The target was NirD, the small subunit of nitrite reductase from Burkholderiales: MSQAHHPETWTAICTLRDIVPNTGVCALVDRQQVAVFRIGRGEEVYAIANFDPNSQANVLSRGLVGSLGDRIVVASPIYKHHFDLRTGECLEAPEHSVTAYAARVYDGKVWVAASATTGAATPAGVEEELAA

The starting design was a 70-residue minibinder: SPIELMKKLAAEQGAEQREEGGNLFLRFRSKKGETQLFILSIKALEDKKIVEQLIEDIKYFLKINGFDKN

The two are predicted to dock like this:
């Protein structure tokens, strides 16, 4: 069993227009609560776990999106810890980092790969998965 | 049923509900006009433990963000 199986199962959760620019939504994907954020009015999206380990609550989708240096982050609504939207790293407490999921816009829809938890923001095979 | 418990919560809070593509869409609106969308896999909502946890999470979310009904 040397191969990881199905880490890249992609789920269409909504249309891009369902997500207000610079906000997040909460999606339940294969039993995972995933916070999905749209940055700007284009097709830039990110996904991280919705669970904030610092407050022990599923709240990150309501967090405030912003920038810290070159990092695109969300500030948790509870204690204001910042999570890097590309990596899931908690900047103030790296031991409390969360999973980052691959997310992409294709054909006007937002797709998330959260079923097997990859941690990668952009897995190679997205085109192949979506072509199926 | 577990999904009916979720739909009951949404109705009690005045959320818009729709089903599309195997997902239940719940859109809550705050007193200030802000919205929050939850997109919930209907297959996952068959699991009672998942629904119970999600109901508690949504209730907490609504309370702390000013979405709860008076």
């Amino acid at each position: 069993m040397s191969q990881a199986h199905h880490p890249e199962t992609w789920t269409a959760i909504c249309t891009l227009r369902d997500i207000v620019p610079n906000t997040g939504v909460c999606a339940l994907v294969d039993r995972q609560q995933v916070a999905v954020f749209r940055i700007g009015r284009g097709e830039e999206v990110y996904a991280i776990a919705n669970f904030d380990p610092n407050s022990q609550a599923n709240v990150l989708s309501r967090g405030l999106v912003g920038s810290l240096g070159d990092r695109i982050v969300v500030a948790s609504p509870i204690y204001k810890h910042h999570f890097d939207l590309r990596t899931g790293e908690c900047l103030e407490a790296p031991e409390h980092s969360v999973t980052a999921y691959a997310a992409r816009v294709y054909d006007g829809k937002v797709w998330v790969a959260a079923s097997a938890t990859t941690g990668a923001a952009t897995p190679a095979g997205v085109e192949e998965e979506l072509a199926a | 049923s577990p999904i009916e418990l979720m739909k009951k919560l949404a109705a009690e809070q005045g959320a818009e509900q729709r089903e599309e593509g195997g997902n239940l869409f719940l859109r809550f609106r705050s007193k200030k006009g802000e919205t929050q969308l939850f997109i919930l896999s209907i297959k996952a909502l068959e699991d009672k433990k998942i629904v119970e946890q999600l109901i508690e999470d949504i209730k907490y979310f609504l309370k702390i963000n000013g979405f709860d009904k008076n």

The site centred on the target strand running from Gly24 to Val29. The binder's third strand paired with it through backbone hydrogen bonds, while its third helix lay across the target's Gln33, Asn58, Val59 and Arg62. All structures and binding outcomes here were computed, and none was measured in an experiment. Each trial made replacements in the template, meaning the best design so far, and was compared with it.

The first trial, A44D, was predicted to improve binding greatly. In the binder's second helix, Ala44 had rested against the target's Leu28 and Arg31. Aspartate kept those contacts and added hydrogen bonds to the backbone of the target's Asp30 and Arg31. A short carboxylate is well suited to accepting bonds from a loop's backbone amides, which probably explains the gain. Farther off, binder Ile64 met target Ile78. This design became the template.

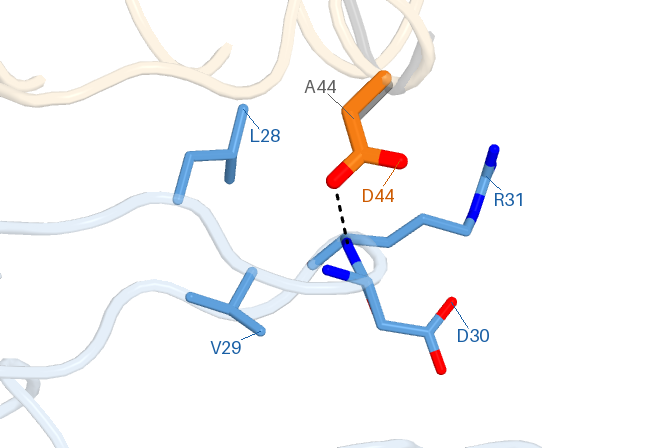
A44D beside target Leu28, Asp30 and Arg31, with the old side chain gray, the new one orange and target residues blue. These views use one predicted model apiece and draw its polar contacts as dashes; a bond that most other predictions lack is treated as absent in the text.

Together, N23D, F25D, D47T and Y60L were expected to hurt badly. The variant could not be placed reliably on the target, so only the old contacts offer clues. Binder Phe25 had touched target Cys14, and binder Asp47 had formed a salt bridge with target Arg31. Putting a charge at the first contact and removing one from the second may both have been costly.

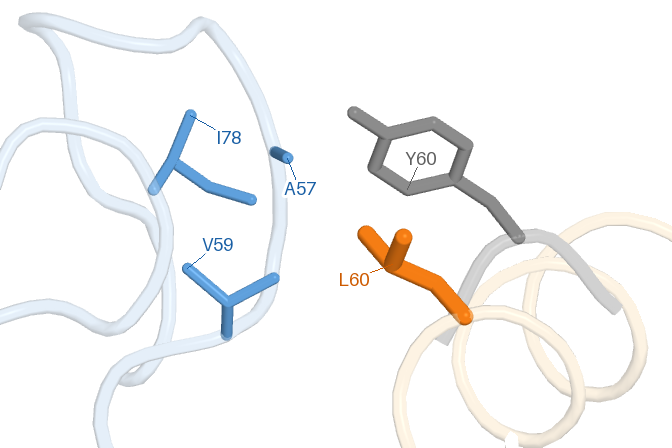
Y60L near target Ala57, Val59 and Ile78.

On its own, K43E was predicted to impair binding. Neither lysine nor glutamate made a lasting contact with the target from this position in the binder's second helix, so the contacts do not explain the result.

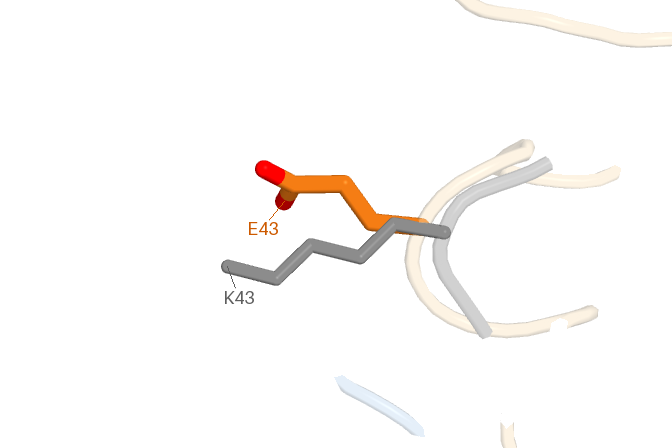
K43E, with no target residue close enough to draw.

The fourth trial combined E34K, I50L, L54K and N65E, and was predicted to impair binding severely. No dependable bound arrangement emerged. Binder Glu34 had paired with target Arg62, so lysine there could have turned attraction into repulsion. Charges also replaced binder Leu54 and Asn65, which had touched target Gln33 and Arg62.

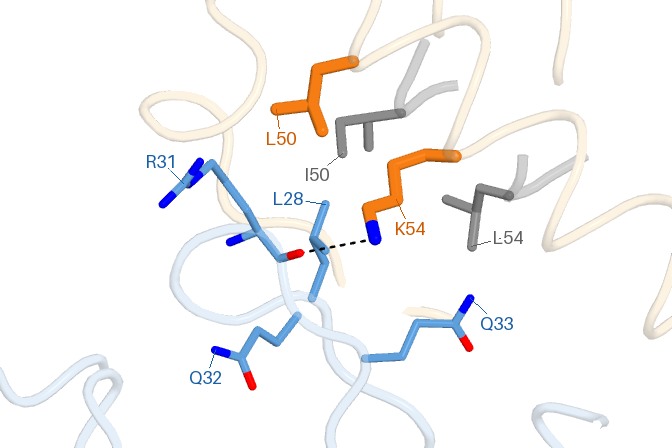
L54K and I50L near target Leu28, Arg31 and Gln33.

F25E, E34Q and D44E were likewise expected to hurt greatly, and left the binder's placement uncertain. The set removed the ring beside target Cys14 and the charge facing target Arg62. Glutamate kept the charge at binder position 44, but its extra carbon may have carried the carboxylate past the loop backbone that aspartate reached.

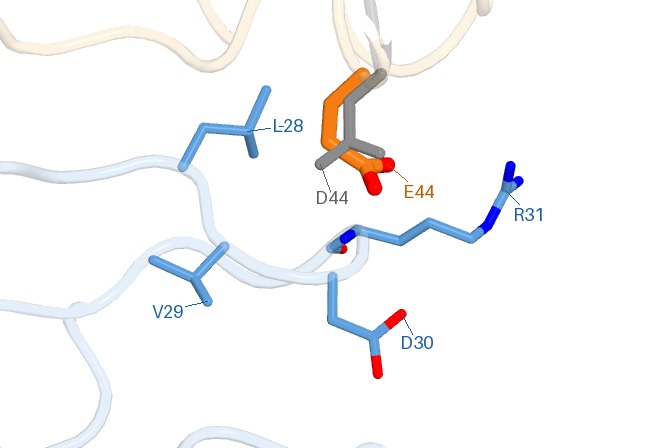
D44E beside the target stretch from Leu28 to Arg31.

Next came K43E, Q53E, I64L and N65L, which were predicted to improve binding. In the binder's third helix, Asn65 had touched only target Arg62, whereas leucine also reached Val59 and Pro77. Binder Leu64 stayed against target Ile78 but gave up Val59, and positions 43 and 53 made no steady contact. A better hydrophobic fit at 65 is a plausible reason, though no variant isolated it. All four replacements entered the template, including K43E, which had been unfavorable alone.

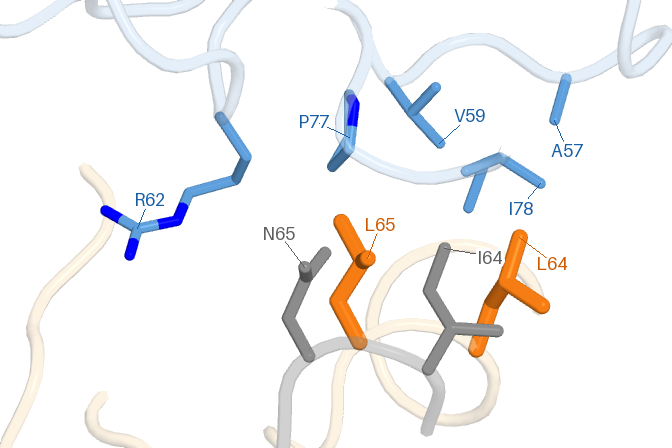
N65L and I64L among target Val59, Arg62, Pro77 and Ile78.

Binding was predicted to be much impaired by F38I, D57A, L65F and F67L. The complex could not be modelled with confidence. In the template, binder Phe38 and Phe67 had lain against target Cys26 and Arg62, and binder Asp57 had hydrogen-bonded to target Gln33. Losing those side chains while adding bulk at 65 may have disturbed too much of the surface at once.

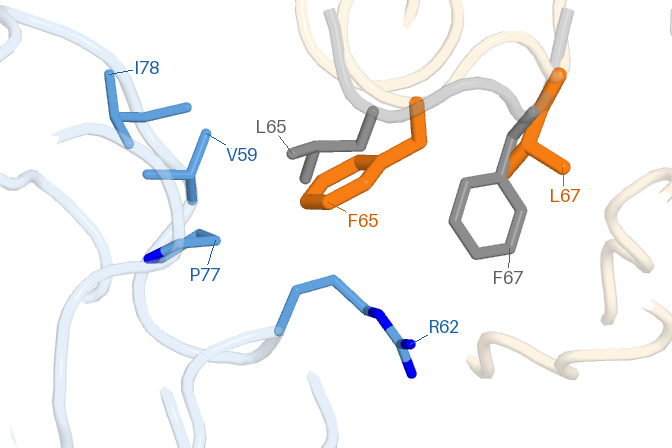
L65F and F67L, laid onto the earlier design's pose, near target Val59, Arg62, Pro77 and Ile78.

The eighth trial, with E4D, K7R and Y60V, was expected to help. Positions 4 and 7, in the binder's first helix, had no steady target contact before or after. In the third helix, Tyr60 had leaned on target Ala57, which the smaller valine only grazed. These contacts offer no clear reason for the gain. All three replacements were carried forward.

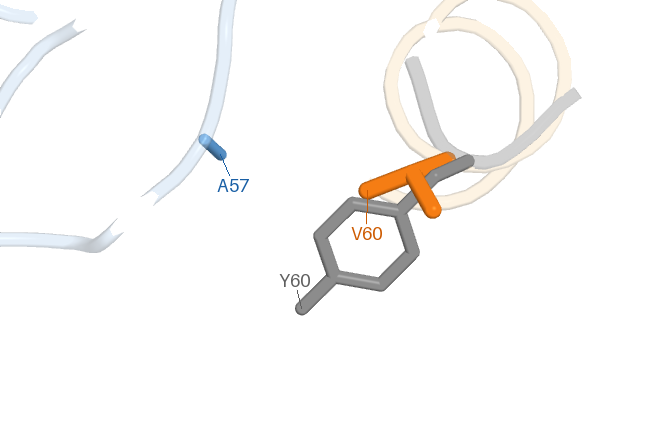
Y60V next to target Ala57.

E34R, F38Y, I39L and F67W were predicted to impair binding sharply. The new side chains at 38, 39 and 67 kept their old partners, but binder Arg34 put a positive charge close to target Arg62, where there had been a salt bridge. That repulsion is a likely contributor. Binder Gln36 also lost its hydrogen bond to the backbone of target Gly24, and binder Leu65 came away from target Val59 and Pro77.

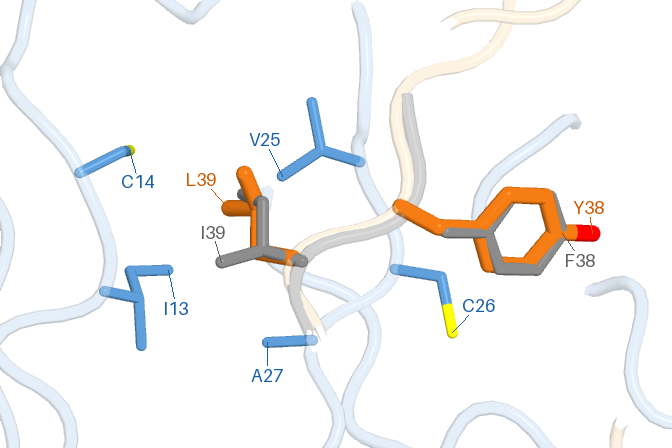
I39L and F38Y against target Ile13, Cys14, Val25, Cys26 and Ala27.

The combination of S41N, D44T, L64F and F67D was expected to hurt. Binder Asn41 kept the backbone pairing with target Leu28, which does not directly involve the side chain. Threonine at 44, however, lost the hydrogen bonds to target Asp30 and Arg31. The new residues at 64 and 67 no longer held target Ile78 and Arg62, so the cost may have been spread over both parts of the site.

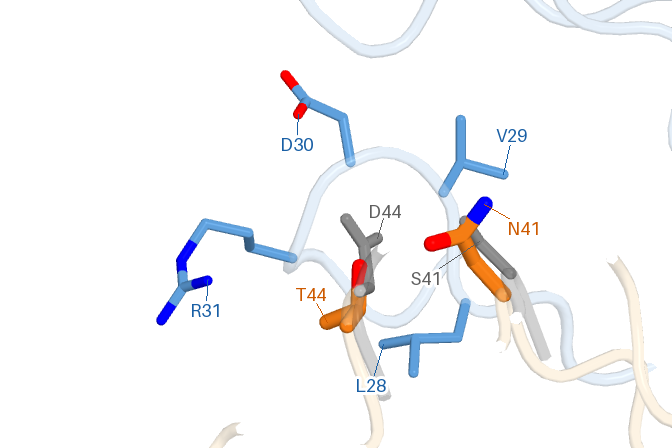
D44T and S41N beside target Leu28, Val29, Asp30 and Arg31.

With N23S, I39G, L54F and L65N, predicted binding was heavily impaired, and no trustworthy complex was found. Binder Ile39 had nestled among target Ile13, Cys14, Val25 and Ala27. Glycine would leave that space empty and tends to destabilize strands, making it a natural suspect. The set also undid the leucine that had reached target Val59 and Pro77.

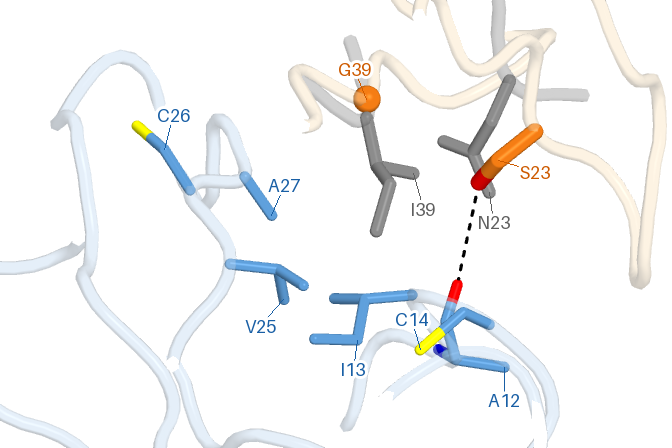
I39G and N23S near target Ala12, Ile13, Cys14, Val25 and Ala27.

The twelfth trial brought N23Q, L37V, F38L and L65A, and was expected to hurt a great deal. Binder Gln23 still bonded to the backbone of target Ala12, and binder Val37 preserved the strand pairing. But leucine at 38 scarcely reached target Cys26, and alanine at 65 lost target Val59, Arg62 and Pro77. The smaller side chains probably left the interface underfilled.

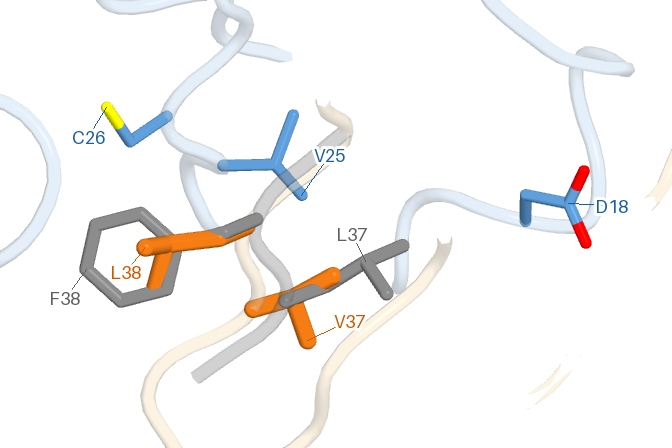
L37V and F38L near target Asp18, Val25 and Cys26.

E34Y, Q36H and L54G were predicted to leave binding about the same, and the template was kept. Tyrosine gave up the salt bridge to target Arg62, and glycine the contact with target Gln33. Histidine at 36 traded a hydrogen bond to target Gly24 for one to Ser61. Either the new bond offset the losses, or the lost contacts mattered little.

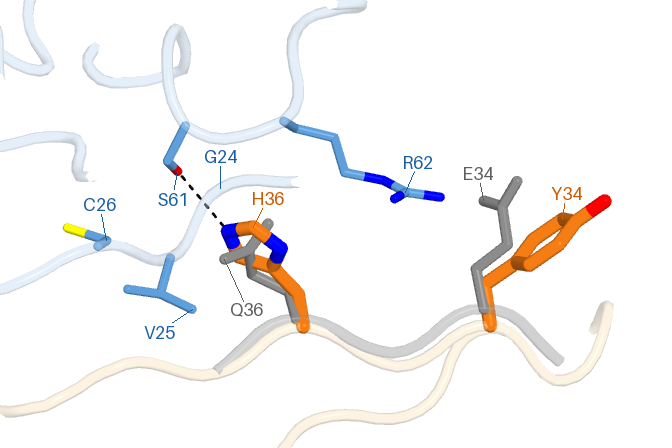
Q36H and E34Y near target Gly24, Ser61 and Arg62.

The single replacement I50V was expected to make little difference. Valine, one carbon smaller, still touched target Arg31 from the binder's third helix, suggesting that the extra carbon contributed little. The template retained isoleucine.

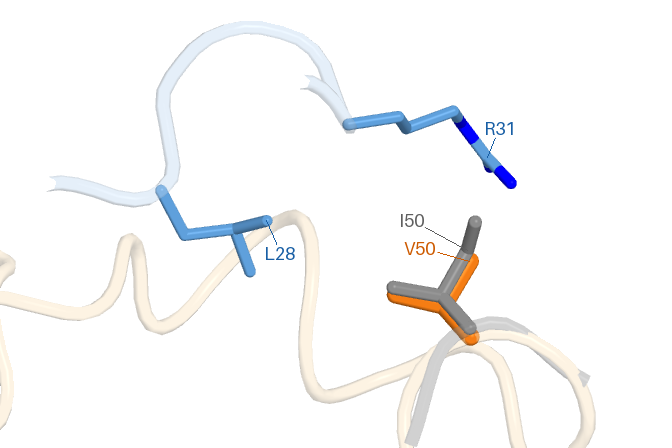
I50V beside target Leu28 and Arg31.

A variant carrying I39V, L54F and F67I was predicted to impair binding greatly. Valine at 39 kept the backbone bonds, but of isoleucine's packing partners it held only target Ile13, losing Cys14, Val25 and Ala27. Binder position 67 also let go of target Arg62. Phenylalanine at 54 gained contacts with target Cys26 and Leu28, apparently without making up the difference.

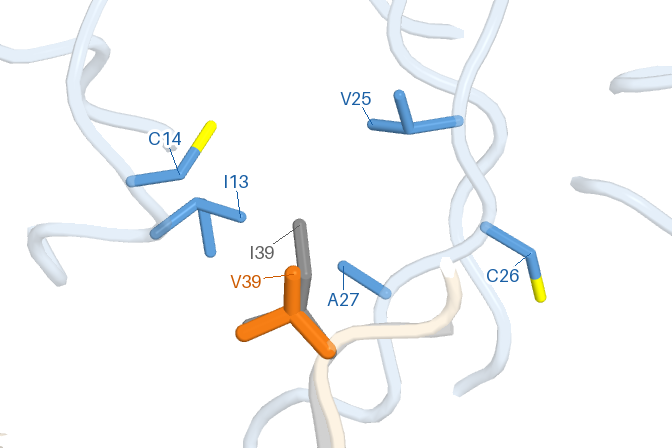
I39V among target Ile13, Cys14, Val25 and Ala27.

F61Y, tried alone, was expected to hurt. Both rings lay against target Val59 and Arg62 from the binder's third helix, though Arg62 now packed against binder Glu34 instead of Gln36. The added hydroxyl may have fitted poorly in a partly nonpolar spot, but the contacts changed too little to say.

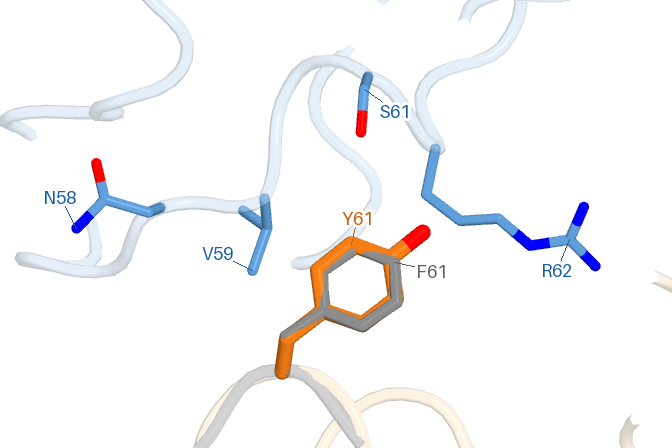
F61Y near target Asn58, Val59, Ser61 and Arg62.

In the seventeenth trial, L40Y, D44S and L54G were predicted to impair binding severely. Tyrosine at 40 still met target Leu28, but serine at 44 lost the bonds to target Asp30 and Arg31, and binder Ser41 lost its backbone pairing with Leu28. Since L54G had been tolerated in another combination, loosening at this end of the paired strands seems the likelier cause.

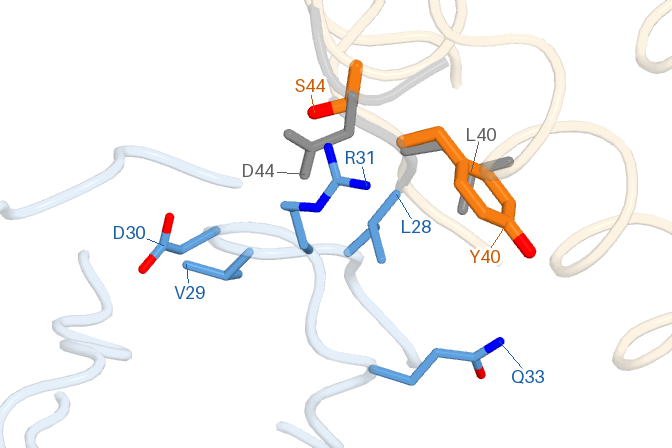
D44S and L40Y near target Leu28, Asp30, Arg31 and Gln33.

Q36N, L37K, L54R and D57W were expected to hurt badly, with no reliable placement of the binder. Its Leu37 had covered target Val25, a nonpolar partner ill suited to lysine. Its Asp57 had hydrogen-bonded to target Gln33 and Asn58, a role that bulky tryptophan was unlikely to fill.

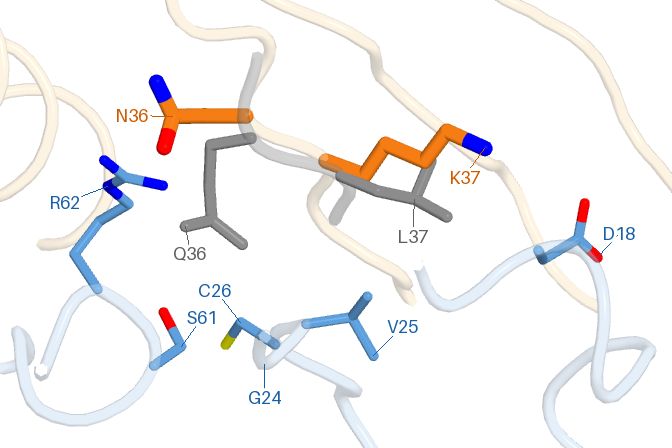
L37K and Q36N, laid onto the earlier design's pose, near target Asp18, Gly24, Val25 and Arg62.

By itself, F25W was predicted to impair binding. In the binder's second strand, the larger ring kept the contact with target Cys14 and also reached target Asp18. However, binder Arg18 lost its salt bridge to that aspartate, binder Asn23 its bond to target Ala12, and binder Ile39 its contact with target Val25. Tryptophan seems to have gained its contact at its neighbors' expense.

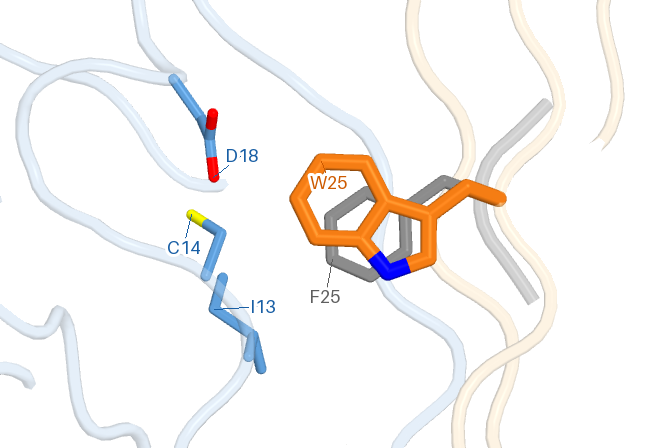
F25W beside target Ile13, Cys14 and Asp18.

The best design overall came from the eighth trial and was predicted to bind far better than the start. It carried E4D, K7R, K43E, A44D, Q53E, Y60V, I64L and N65L: SPIDLMRKLAAEQGAEQREEGGNLFLRFRSKKGETQLFILSIEDLEDKKIVEELIEDIKVFLKLLGFDKN

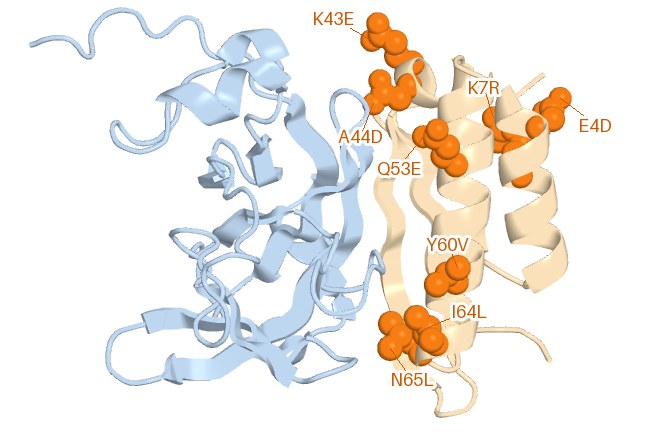
The final complex, with the target pale blue, the binder pale orange and side chains that differ from the start as orange spheres.

Against this target, the predictions favor a binder strand that pairs with target Cys26 and Leu28 through positions 37, 39 and 41. Its central side chains are hydrophobic, with Ile39 filling the space among target Ile13, Cys14, Val25 and Ala27. The clearest preference is for aspartate at binder position 44, bonding to the backbone of target Asp30 and Arg31. Single replacements also favor phenylalanine over tryptophan at 25 and over tyrosine at 61, while 50 accepts isoleucine or valine.

Evidence from combined replacements is less certain, but it favors leucine at binder position 65, against target Val59, Arg62 and Pro77, and phenylalanine at 38 and 67. It argues against shrinking binder residues 39 or 65, replacing Asp44, putting charges at the nonpolar contacts made by 25 and 37, or facing target Arg62 with a positive side chain at 34.